Interviewer: What is the target here, and what is the starting point? I have the target sequence as: MTEQYCQSCCISSDHPSLAGHFPSNPIVPGVVILDEVMHAVQQAIGLALGSDIPLRISTVKFLAPLRPEQSFVIHFVLHRAKHRIDFQCRCDAHLIAKGVLQLDSL
And the starting design as: QVQLQESGGGLVQAGGSLRLSCAASGTTISDFNFGWYRQAPGKERELVAGINTKGNELYADSVKSRFTISRDNAKNTVYLQMNSLKPEDTAVYYCAARDAKLKNSQYWGQGTQVTVSS

Structure prediction before any mutation:
């Protein structure tokens, strides 16, 4: 069974990690984007699998800047047999970030 | 203690719409993540949409842009608006609640049949 999910997301300009002292051209830190991915994937895993399995980051690449107030979509694929999630973050057609998460099956 | 009751299923022609409701009792829904699931005959139950306590909406790709999950905390109810229905959407639809803080607690409704005719 191939399970593909998506969640729309937007980082508010008043997000705590974005402090109002950024330069005139602020960008969302990669760790903030990854935090949103981890929350989205954890929600889906809890709902789809009925358990709260911890996630580990295997790889992450940040490919383009994301600005506050820009909407983006987290798309991810759950590979149950491989204990693996592949994710992509996209703003329209632009790929912002991608990576792989591993399910801790202990 | 927590009880969920689905309603709104029925027979509809392809291209049509239905709105499912999941009324909760025995708790307030504000602390729960909710999911809508479906199970077609001979298939495994699959998650089609979810909504967390912050209101973030999650969708299976197969239903994105056609289905919308929402919650109304004042009515203690979660909804699934299903538009542009296709015969492959035919299934029993279940609502489930998962406590956002108490691990491994999940509550299920009894299901409501949705049938989409071609």
């Amino acid at each position: 069974m191939t399970e593909q999910y998506c969640q729309s997301c937007c980082i508010s300009s008043d997000h705590p990690s974005l402090a109002g002292h950024f330069p005139s051209n602020p960008i969302v830190p990669g760790v903030v984007i990854l935090d949103e991915v981890m929350h989205a994937v954890q929600q889906a895993i809890g709902l789809a699998l009925g358990s709260d399995i911890p996630l580990r980051i295997s790889t992450v690449k940040f490919l383009a800047p994301l600005r506050p107030e820009q909407s983006f979509v987290i798309h991810f694929v759950l590979h149950r047999a491989k204990h693996r999630i592949d994710f992509q973050c996209r703003c329209d057609a632009h790929l912002i970030a991608k990576g792989v998460l591993q399910l801790d099956s202990l | 203690q927590v009880q969920l009751q689905e309603s709104g299923g029925g027979l509809v022609q392809a291209g049509g719409s239905l709105r499912l409701s999941c009324a909760a009792s025995g708790t307030t829904i504000s602390d729960f993540n909710f999911g809508w699931y479906r199970q077609a005959p001979g298939k495994e139950r699959e998650l089609v949409a979810g909504i967390n306590t912050k209101g973030n909406e999650l969708y299976a790709d197969s239903v994105k842009s056609r289905f919308t999950i929402s919650r109304d905390n004042a009515k203690n109810t979660v909804y699934l608006q299903m538009n542009s229905l296709k015969p492959e959407d035919t299934a029993v639809y279940y609502c489930a609640a998962r406590d956002a803080k108490l691990k491994n607690s999940q509550y299920w409704g009894q299901g409501t049949q949705v049938t989409v005719s071609s």

Designer: The target is a 3-hydroxyacyl-ACP dehydratase from a Candidatus Competibacteraceae bacterium, possibly one domain of it. Enzymes of this family work in fatty acid synthesis. The binder is a nanobody, and both chains are numbered sequentially, so the numbers won't match standard antibody schemes.

Interviewer: What does the site look like?

Designer: It combines a helical stretch of the target, from E36 to A48, with strand residues Q4 to C9 and V73 to F76, plus a loop at G50 to D52. Y5, A44, L47 and F76 offer greasy surface, Q7 and Q43 are polar, and E36 and D52 are acidic. Structures and outcomes alike are computed, not measured, so experiments could disagree with any of this.

Interviewer: Trial 1 is L58K. The binder's L58, in CDR2, rests against the target's Y5, A44 and F76. Would that swap improve our hit against the target?

Designer: No, a large setback is predicted. The model can't place K58 against the target with any confidence. The likely reason is charge: lysine is poorly suited to a greasy patch that leucine fills well. The parent stays the starting design.

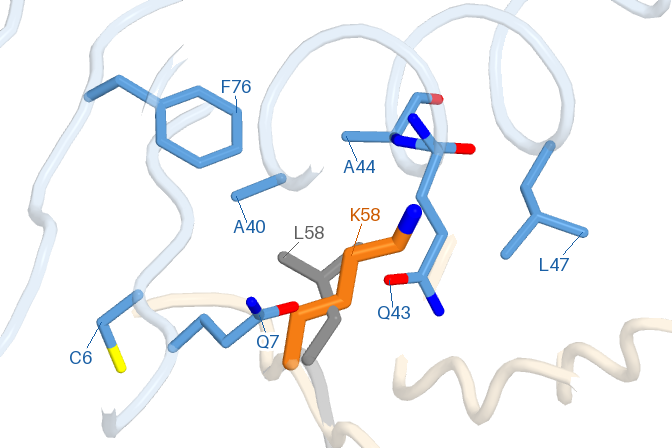
L58K laid onto the parent's pose, with the old side chain in gray, the new one in orange and target residues in blue, including A44, L47 and F76. In every panel, a dashed line is a polar contact in that particular model; the text follows the consensus of the predictions, so the two can differ.

Interviewer: Trial 2 pairs I51F with R98W. I51, in CDR2, only grazes the target's Q43. R98, in CDR3, lies along G46, L47 and G50, hydrogen-bonds to the backbone of G50 and forms a salt bridge with D52. Does the pair leave binding affinity intact?

Designer: No, the predicted affinity drops a long way, and the binding pose becomes uncertain. Tryptophan has no positive charge to offer D52, which may be much of the problem, but I51F came along too, so the blame can't be divided. The parent is unchanged.

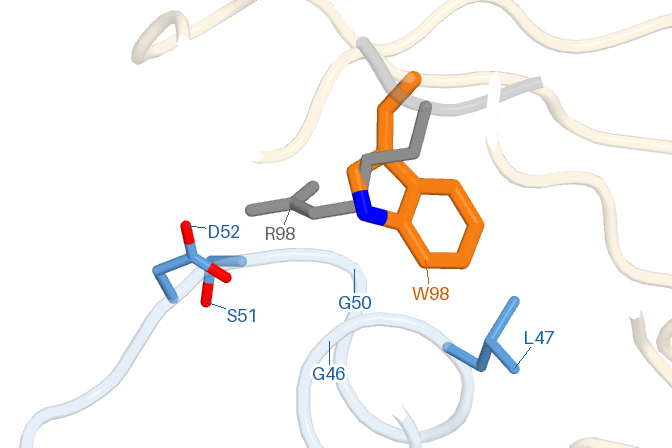
R98W, shown with the target's G46, L47, G50, S51 and D52.

Interviewer: Trial 3 is Q106M. Q106, in CDR3, makes only light contact with the target's G46, L47 and G50. If the parent acquires this swap, which way would binding move?

Designer: Upward, the model predicts, by a clear margin. M106 now sits firmly against the target's L47, and elsewhere the backbone of the binder's N56 gains a hydrogen bond to Q43. A flexible, greasy side chain probably suits L47 better than a polar one. Q106M is carried forward into the new parent.

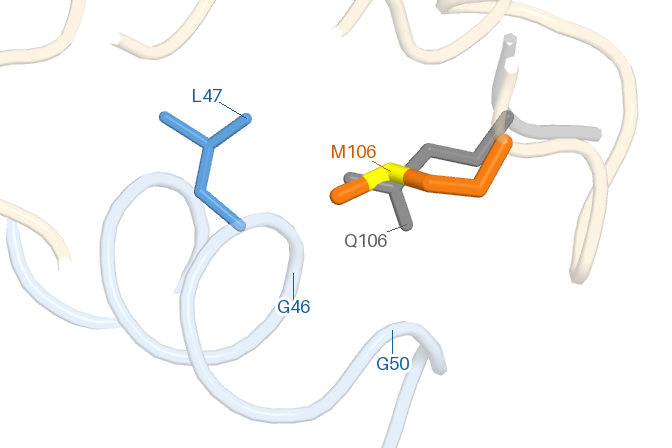
Q106M, shown with the target's G46, L47 and G50.

Interviewer: Trial 4 combines G50M and L58F. The binder's G50, in CDR2, just brushes the target's Q43 and L47, while L58 still covers Y5, A44 and F76. Would this improve the hit?

Designer: No, it's predicted to be a large setback, with neither new side chain reliably placed. Both swaps add bulk, and there may be little room for it, though the pair doesn't show which one matters more. The parent stays.

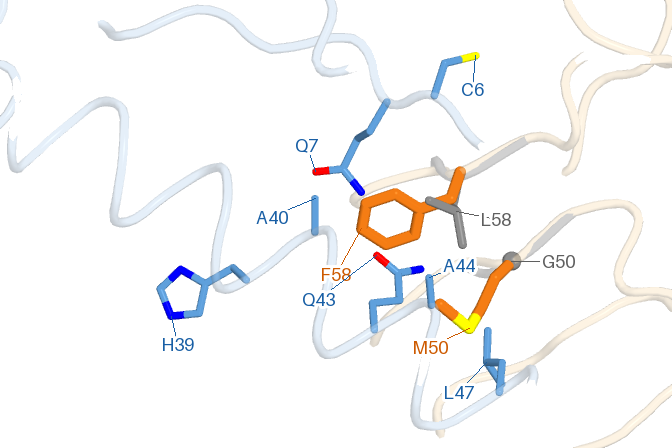
L58F and G50M laid onto the parent's pose, with target residues including A40, Q43, A44 and L47.

Interviewer: Trial 5 is F34W with G50N. F34, in CDR1, lightly touches the target's L47, and the binder's G50 is as before. Is affinity left intact?

Designer: No, it's expected to fall sharply, and again the model loses its grip on the pose. Both replacements are larger than what they replace, so crowding is a fair guess, but the two can't be separated. Neither is kept.

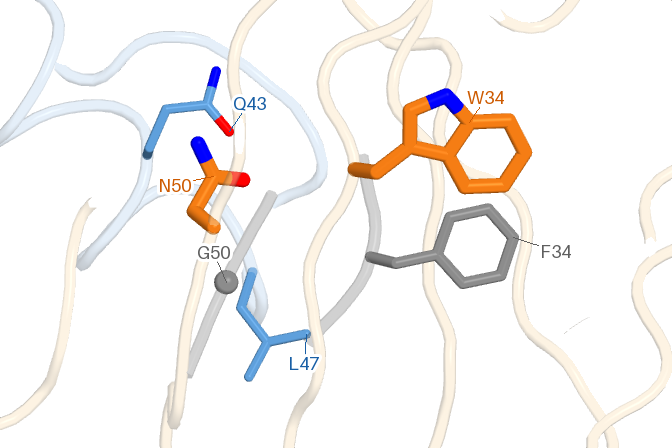
G50N and F34W, shown with the target's Q43 and L47.

Interviewer: Trial 6 is R98A, alone. In the current parent, R98 hydrogen-bonds to the backbone of the target's G46, lies against G46 and S51, and keeps its salt bridge with D52. Which direction would binding move?

Designer: Downward, and far, according to the predictions. A98 leaves no dependable pose. Since this is the only swap, the loss belongs to R98: alanine has neither the charge to pair with D52 nor the length to reach it. R98 stays in the parent.

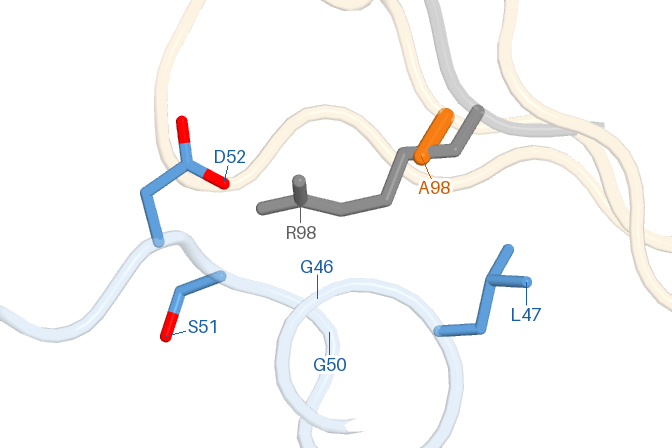
R98A, shown with the target's G46, L47, G50, S51 and D52.

Interviewer: Trial 7 puts N33H together with N56D. N33, in CDR1, skims the target's L47, and the backbone of N56, in CDR2, hydrogen-bonds to Q43. Does that improve the hit?

Designer: No, it's predicted to be a lateral change. H33 skims L47 just as N33 did. D56 loses the backbone hydrogen bond to Q43 and only grazes Q7, while the binder's N104 settles against S51. One loss and one gain may roughly cancel. With no advantage, the pair isn't carried forward.

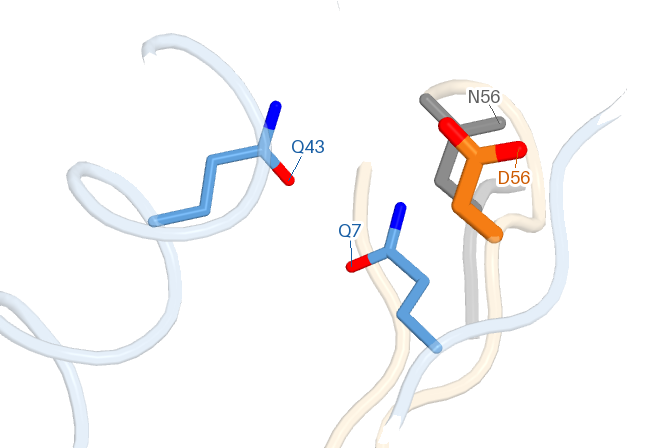
N56D, shown with the target's Q7 and Q43.

Interviewer: Trial 8 is G50P with N104S. The binder's G50 grazes Q43 and L47, and N104, in CDR3, has no steady contact with the target. Is affinity intact?

Designer: No, a large drop is predicted, and the pose is no longer trustworthy. Proline is more rigid and bulkier than glycine, which may disturb CDR2, but N104S changed at the same time. The parent stands.

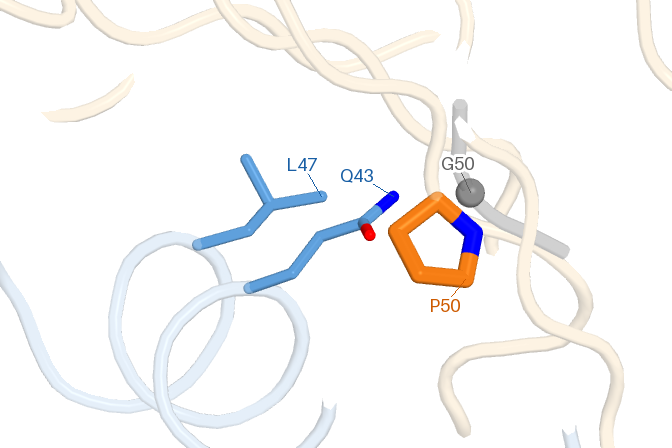
G50P, shown with the target's Q43 and L47.

Interviewer: Trial 9 pairs N33D with F34N, two CDR1 neighbors that both lightly touch the target's L47. Where would binding go?

Designer: Upward, by a clear step, in the model's estimate. Oddly, D33 and N34 touch L47 as lightly as before. The gains are in CDR2, where the backbone of E57 now hydrogen-bonds to Q7 and L58 also reaches Q43. The contacts don't explain how CDR1 brings that about, nor which swap matters. Both enter the new parent.

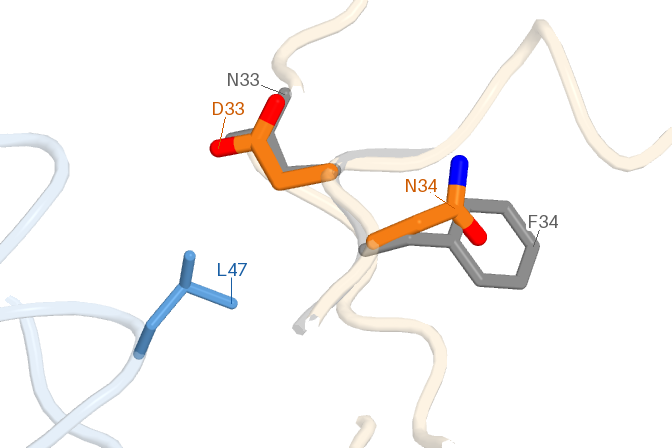
N33D and F34N, shown with the target's L47.

Interviewer: Trial 10 is D33N with G35R. That puts asparagine back at 33 and replaces a CDR1 glycine, and both old residues sit lightly near the target's L47. Would it improve the hit?

Designer: No, a large setback is predicted, with no reliable pose. A long, charged arginine in place of glycine beside a greasy leucine is a plausible culprit, but D33N could contribute. D33 and G35 both stay.

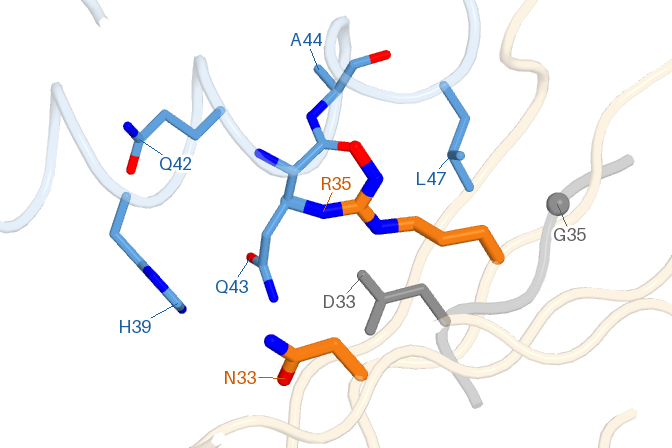
G35R and D33N, shown with target residues including H39, Q43, A44 and L47.

Interviewer: Trial 11 is I51A, by itself. I51 makes slight contact with the target's Q43. Does affinity hold?

Designer: No, it's predicted to drop, though less drastically than in the trials where the pose collapses. A51 still grazes Q43, and R98 picks up contact with L47, but E57 loses its backbone hydrogen bond to Q7 and L58 no longer reaches Q43. Alanine is smaller, so it may support CDR2 less well. I51 is retained.

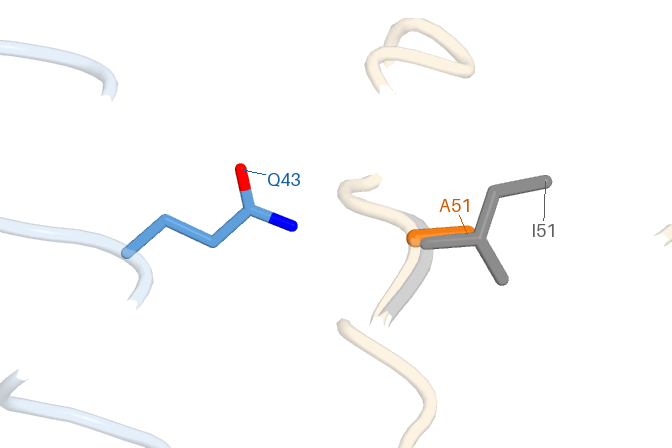
I51A, shown with the target's Q43.

Interviewer: Trial 12 joins Y59W and K103Y. Y59, in CDR2, pairs backbone to backbone with the target's C6, and K103, in CDR3, lightly touches D52. Which way does binding go?

Designer: Downward, most likely. W59 keeps the C6 pairing and adds side-chain contact there, and Y103 rests more fully on D52. Yet the whole binder shifts: Y37 and the binder's L47 give up their contacts with the target's L47, while D33 gains a hydrogen bond to H39, and Y37 and N34 gain bonds to Q43. More local contact evidently doesn't pay for that move, and the pair hides which swap drives it. The parent remains.

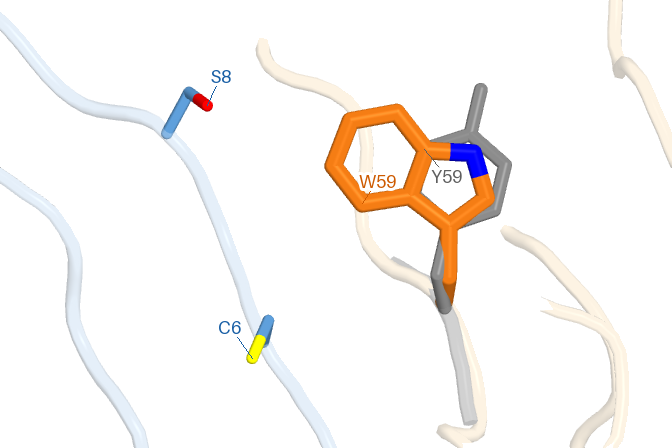
Y59W, shown with the target's C6 and S8.

Interviewer: Trial 13 returns to 58 with L58H. In this parent, L58 covers the target's Y5, Q43, A44 and F76. Would histidine improve the hit?

Designer: No, the prediction is a large setback, and H58 can't be placed with confidence. Histidine is more polar than leucine, so it probably suits these greasy neighbors less well. This swap stands alone, so the loss is its own, and L58 stays.

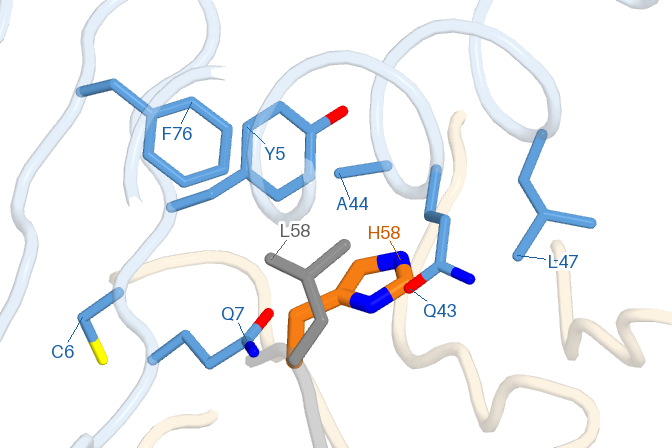
L58H, shown with target residues including Y5, Q43, A44 and F76.

Interviewer: Trial 14 changes two familiar positions at once, L58N and R98N. L58 has the contacts just described, and R98 holds G46, S51 and the salt bridge with D52. Is affinity intact?

Designer: No, it's forecast to fall a long way, with the pose lost. Asparagine is polar where L58 meets greasy surface, and uncharged where R98 meets D52. Either could hurt, and this trial can't rank them. Neither is kept.

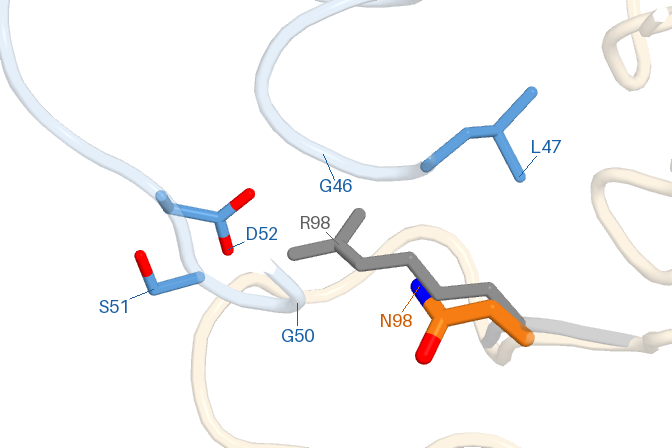
R98N laid onto the parent's pose, with the target's G46, L47, G50, S51 and D52.

Interviewer: Trial 15 is N52D with L58M. The binder's N52, in CDR2, lies against the target's Q43, and L58 is as before. Where does binding move?

Designer: Downward, by the predictions, though not as severely as with lysine or histidine at 58. M58 still finds Y5, Q43 and F76, and adds Q7 and A40. But the binder's D52 ends up close to the target's E36, and the pose shifts, costing contacts at the target's L47. Two negative charges near each other are a likely cost, though L58M may share the blame. The parent is unchanged.

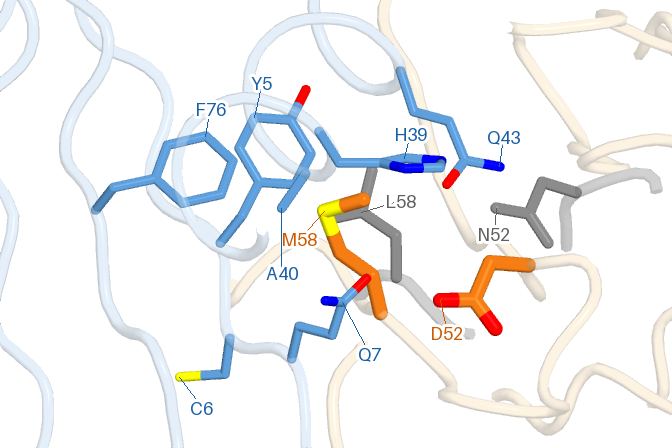
L58M and N52D, shown with target residues including Y5, A40, Q43 and F76.

Interviewer: Trial 16 is Y59T alone. Y59 pairs backbone to backbone with the target's C6. Does threonine improve the hit?

Designer: No, a setback is predicted, of moderate size. T59 keeps that same backbone pairing, so the listed contacts don't account for the loss. Threonine is much smaller than tyrosine, and the missing bulk may matter in some way they don't capture. Y59 stays.

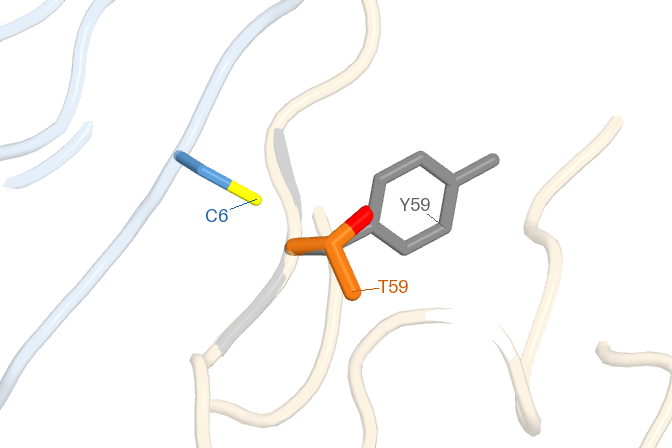
Y59T, shown with the target's C6.

Interviewer: Trial 17 combines N56R and S105G. The backbone of N56 hydrogen-bonds to the target's Q43, and S105, in CDR3, has no steady contact. Is affinity left as it was?

Designer: No, affinity is predicted to increase clearly. R56 keeps the backbone bond to Q43, adds a hydrogen bond and close contact with Q7, and forms a salt bridge with E36. R98 also gains contact with L47. Opposite charges meeting at E36 offer a sensible reason, while G105 still touches nothing steadily and its share is unknown. Both swaps join the new parent.

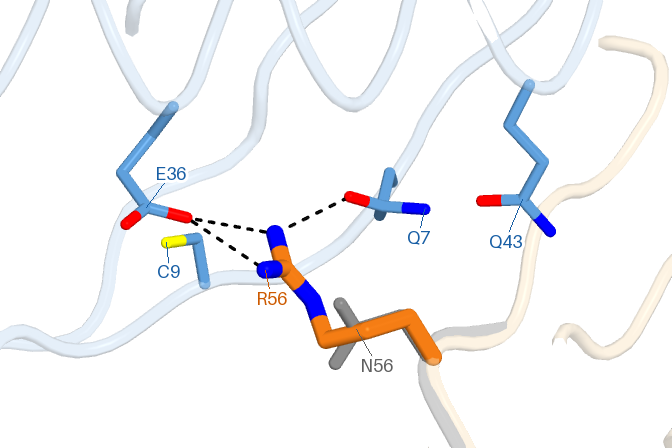
N56R, shown with the target's Q7, C9, E36 and Q43.

Interviewer: Trial 18 is D33Y with M106I. Both D33 and M106 touch the target's L47 lightly in this parent. Which direction would binding take?

Designer: Downward, and by a lot, the model suggests. Y33 still brushes L47, I106 loses steady contact, and R98 gains a hydrogen bond to the backbone of G50. Those small changes don't really explain so large a drop. Losing methionine's reach to L47 may contribute, but the swaps can't be told apart. The parent holds.

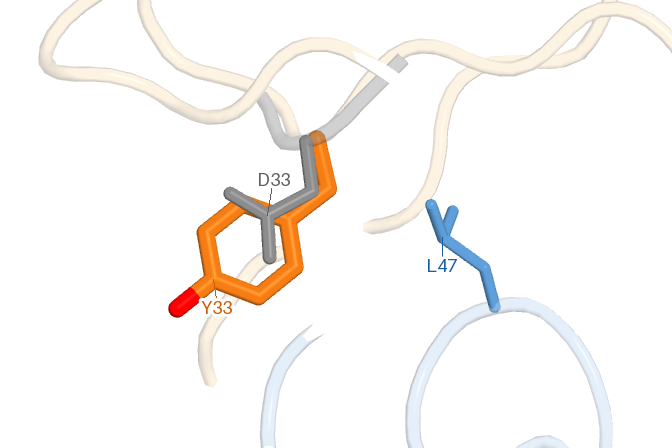
D33Y, shown with the target's L47.

Interviewer: So which design finishes as the overall best?

Designer: The one from trial 17, carrying Q106M, N33D, F34N, N56R and S105G. It's predicted to be far better than the start, with a confidently modelled interface. Its sequence is: QVQLQESGGGLVQAGGSLRLSCAASGTTISDFDNGWYRQAPGKERELVAGINTKGRELYADSVKSRFTISRDNAKNTVYLQMNSLKPEDTAVYYCAARDAKLKNGMYWGQGTQVTVSS

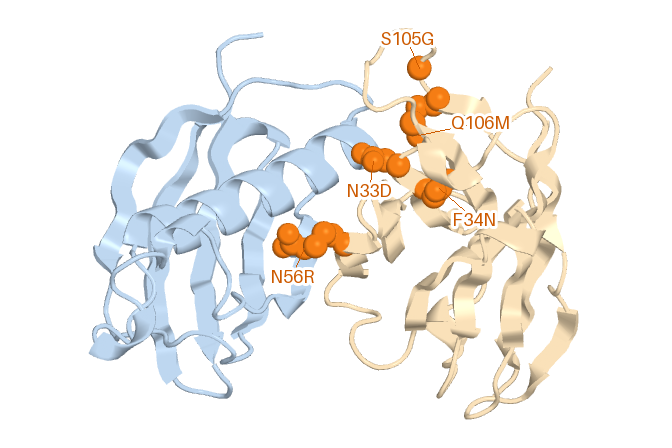
The whole final complex, with the target in pale blue, the binder in pale orange and the side chains that differ from the start as orange spheres.

Interviewer: What does this target want from a binder, then?

Designer: The predictions favor a greasy, leucine-sized side chain at 58, facing the target's Y5, A44 and F76. Lysine and histidine each fail there alone, and phenylalanine, asparagine and methionine all came in losing pairs. At 98 they favor arginine, facing D52: alanine alone costs a great deal, and tryptophan and asparagine fare badly in company.

At 56, arginine looks well matched to E36 and Q7, although S105G arrived with it. An acid at 52 is best avoided so near E36, with the caveat that L58M was present. Methionine at 106 helps on its own beside the target's L47. D33 with N34 helps as a pair, for reasons the contacts leave open.

Keep I51 and Y59, since cutting either down to a smaller residue is predicted to weaken binding. Glycine at 50 also looks worth keeping: methionine, asparagine and proline all lose there, though always alongside another swap. Arginine at 35 carries the same doubt. Finally, the backbone pairings with Q4 and C6, and the framework contacts of Y37 and L47 with the target's L47, frame the whole interface, so be wary of swaps that shift the pose, even when they add contact locally.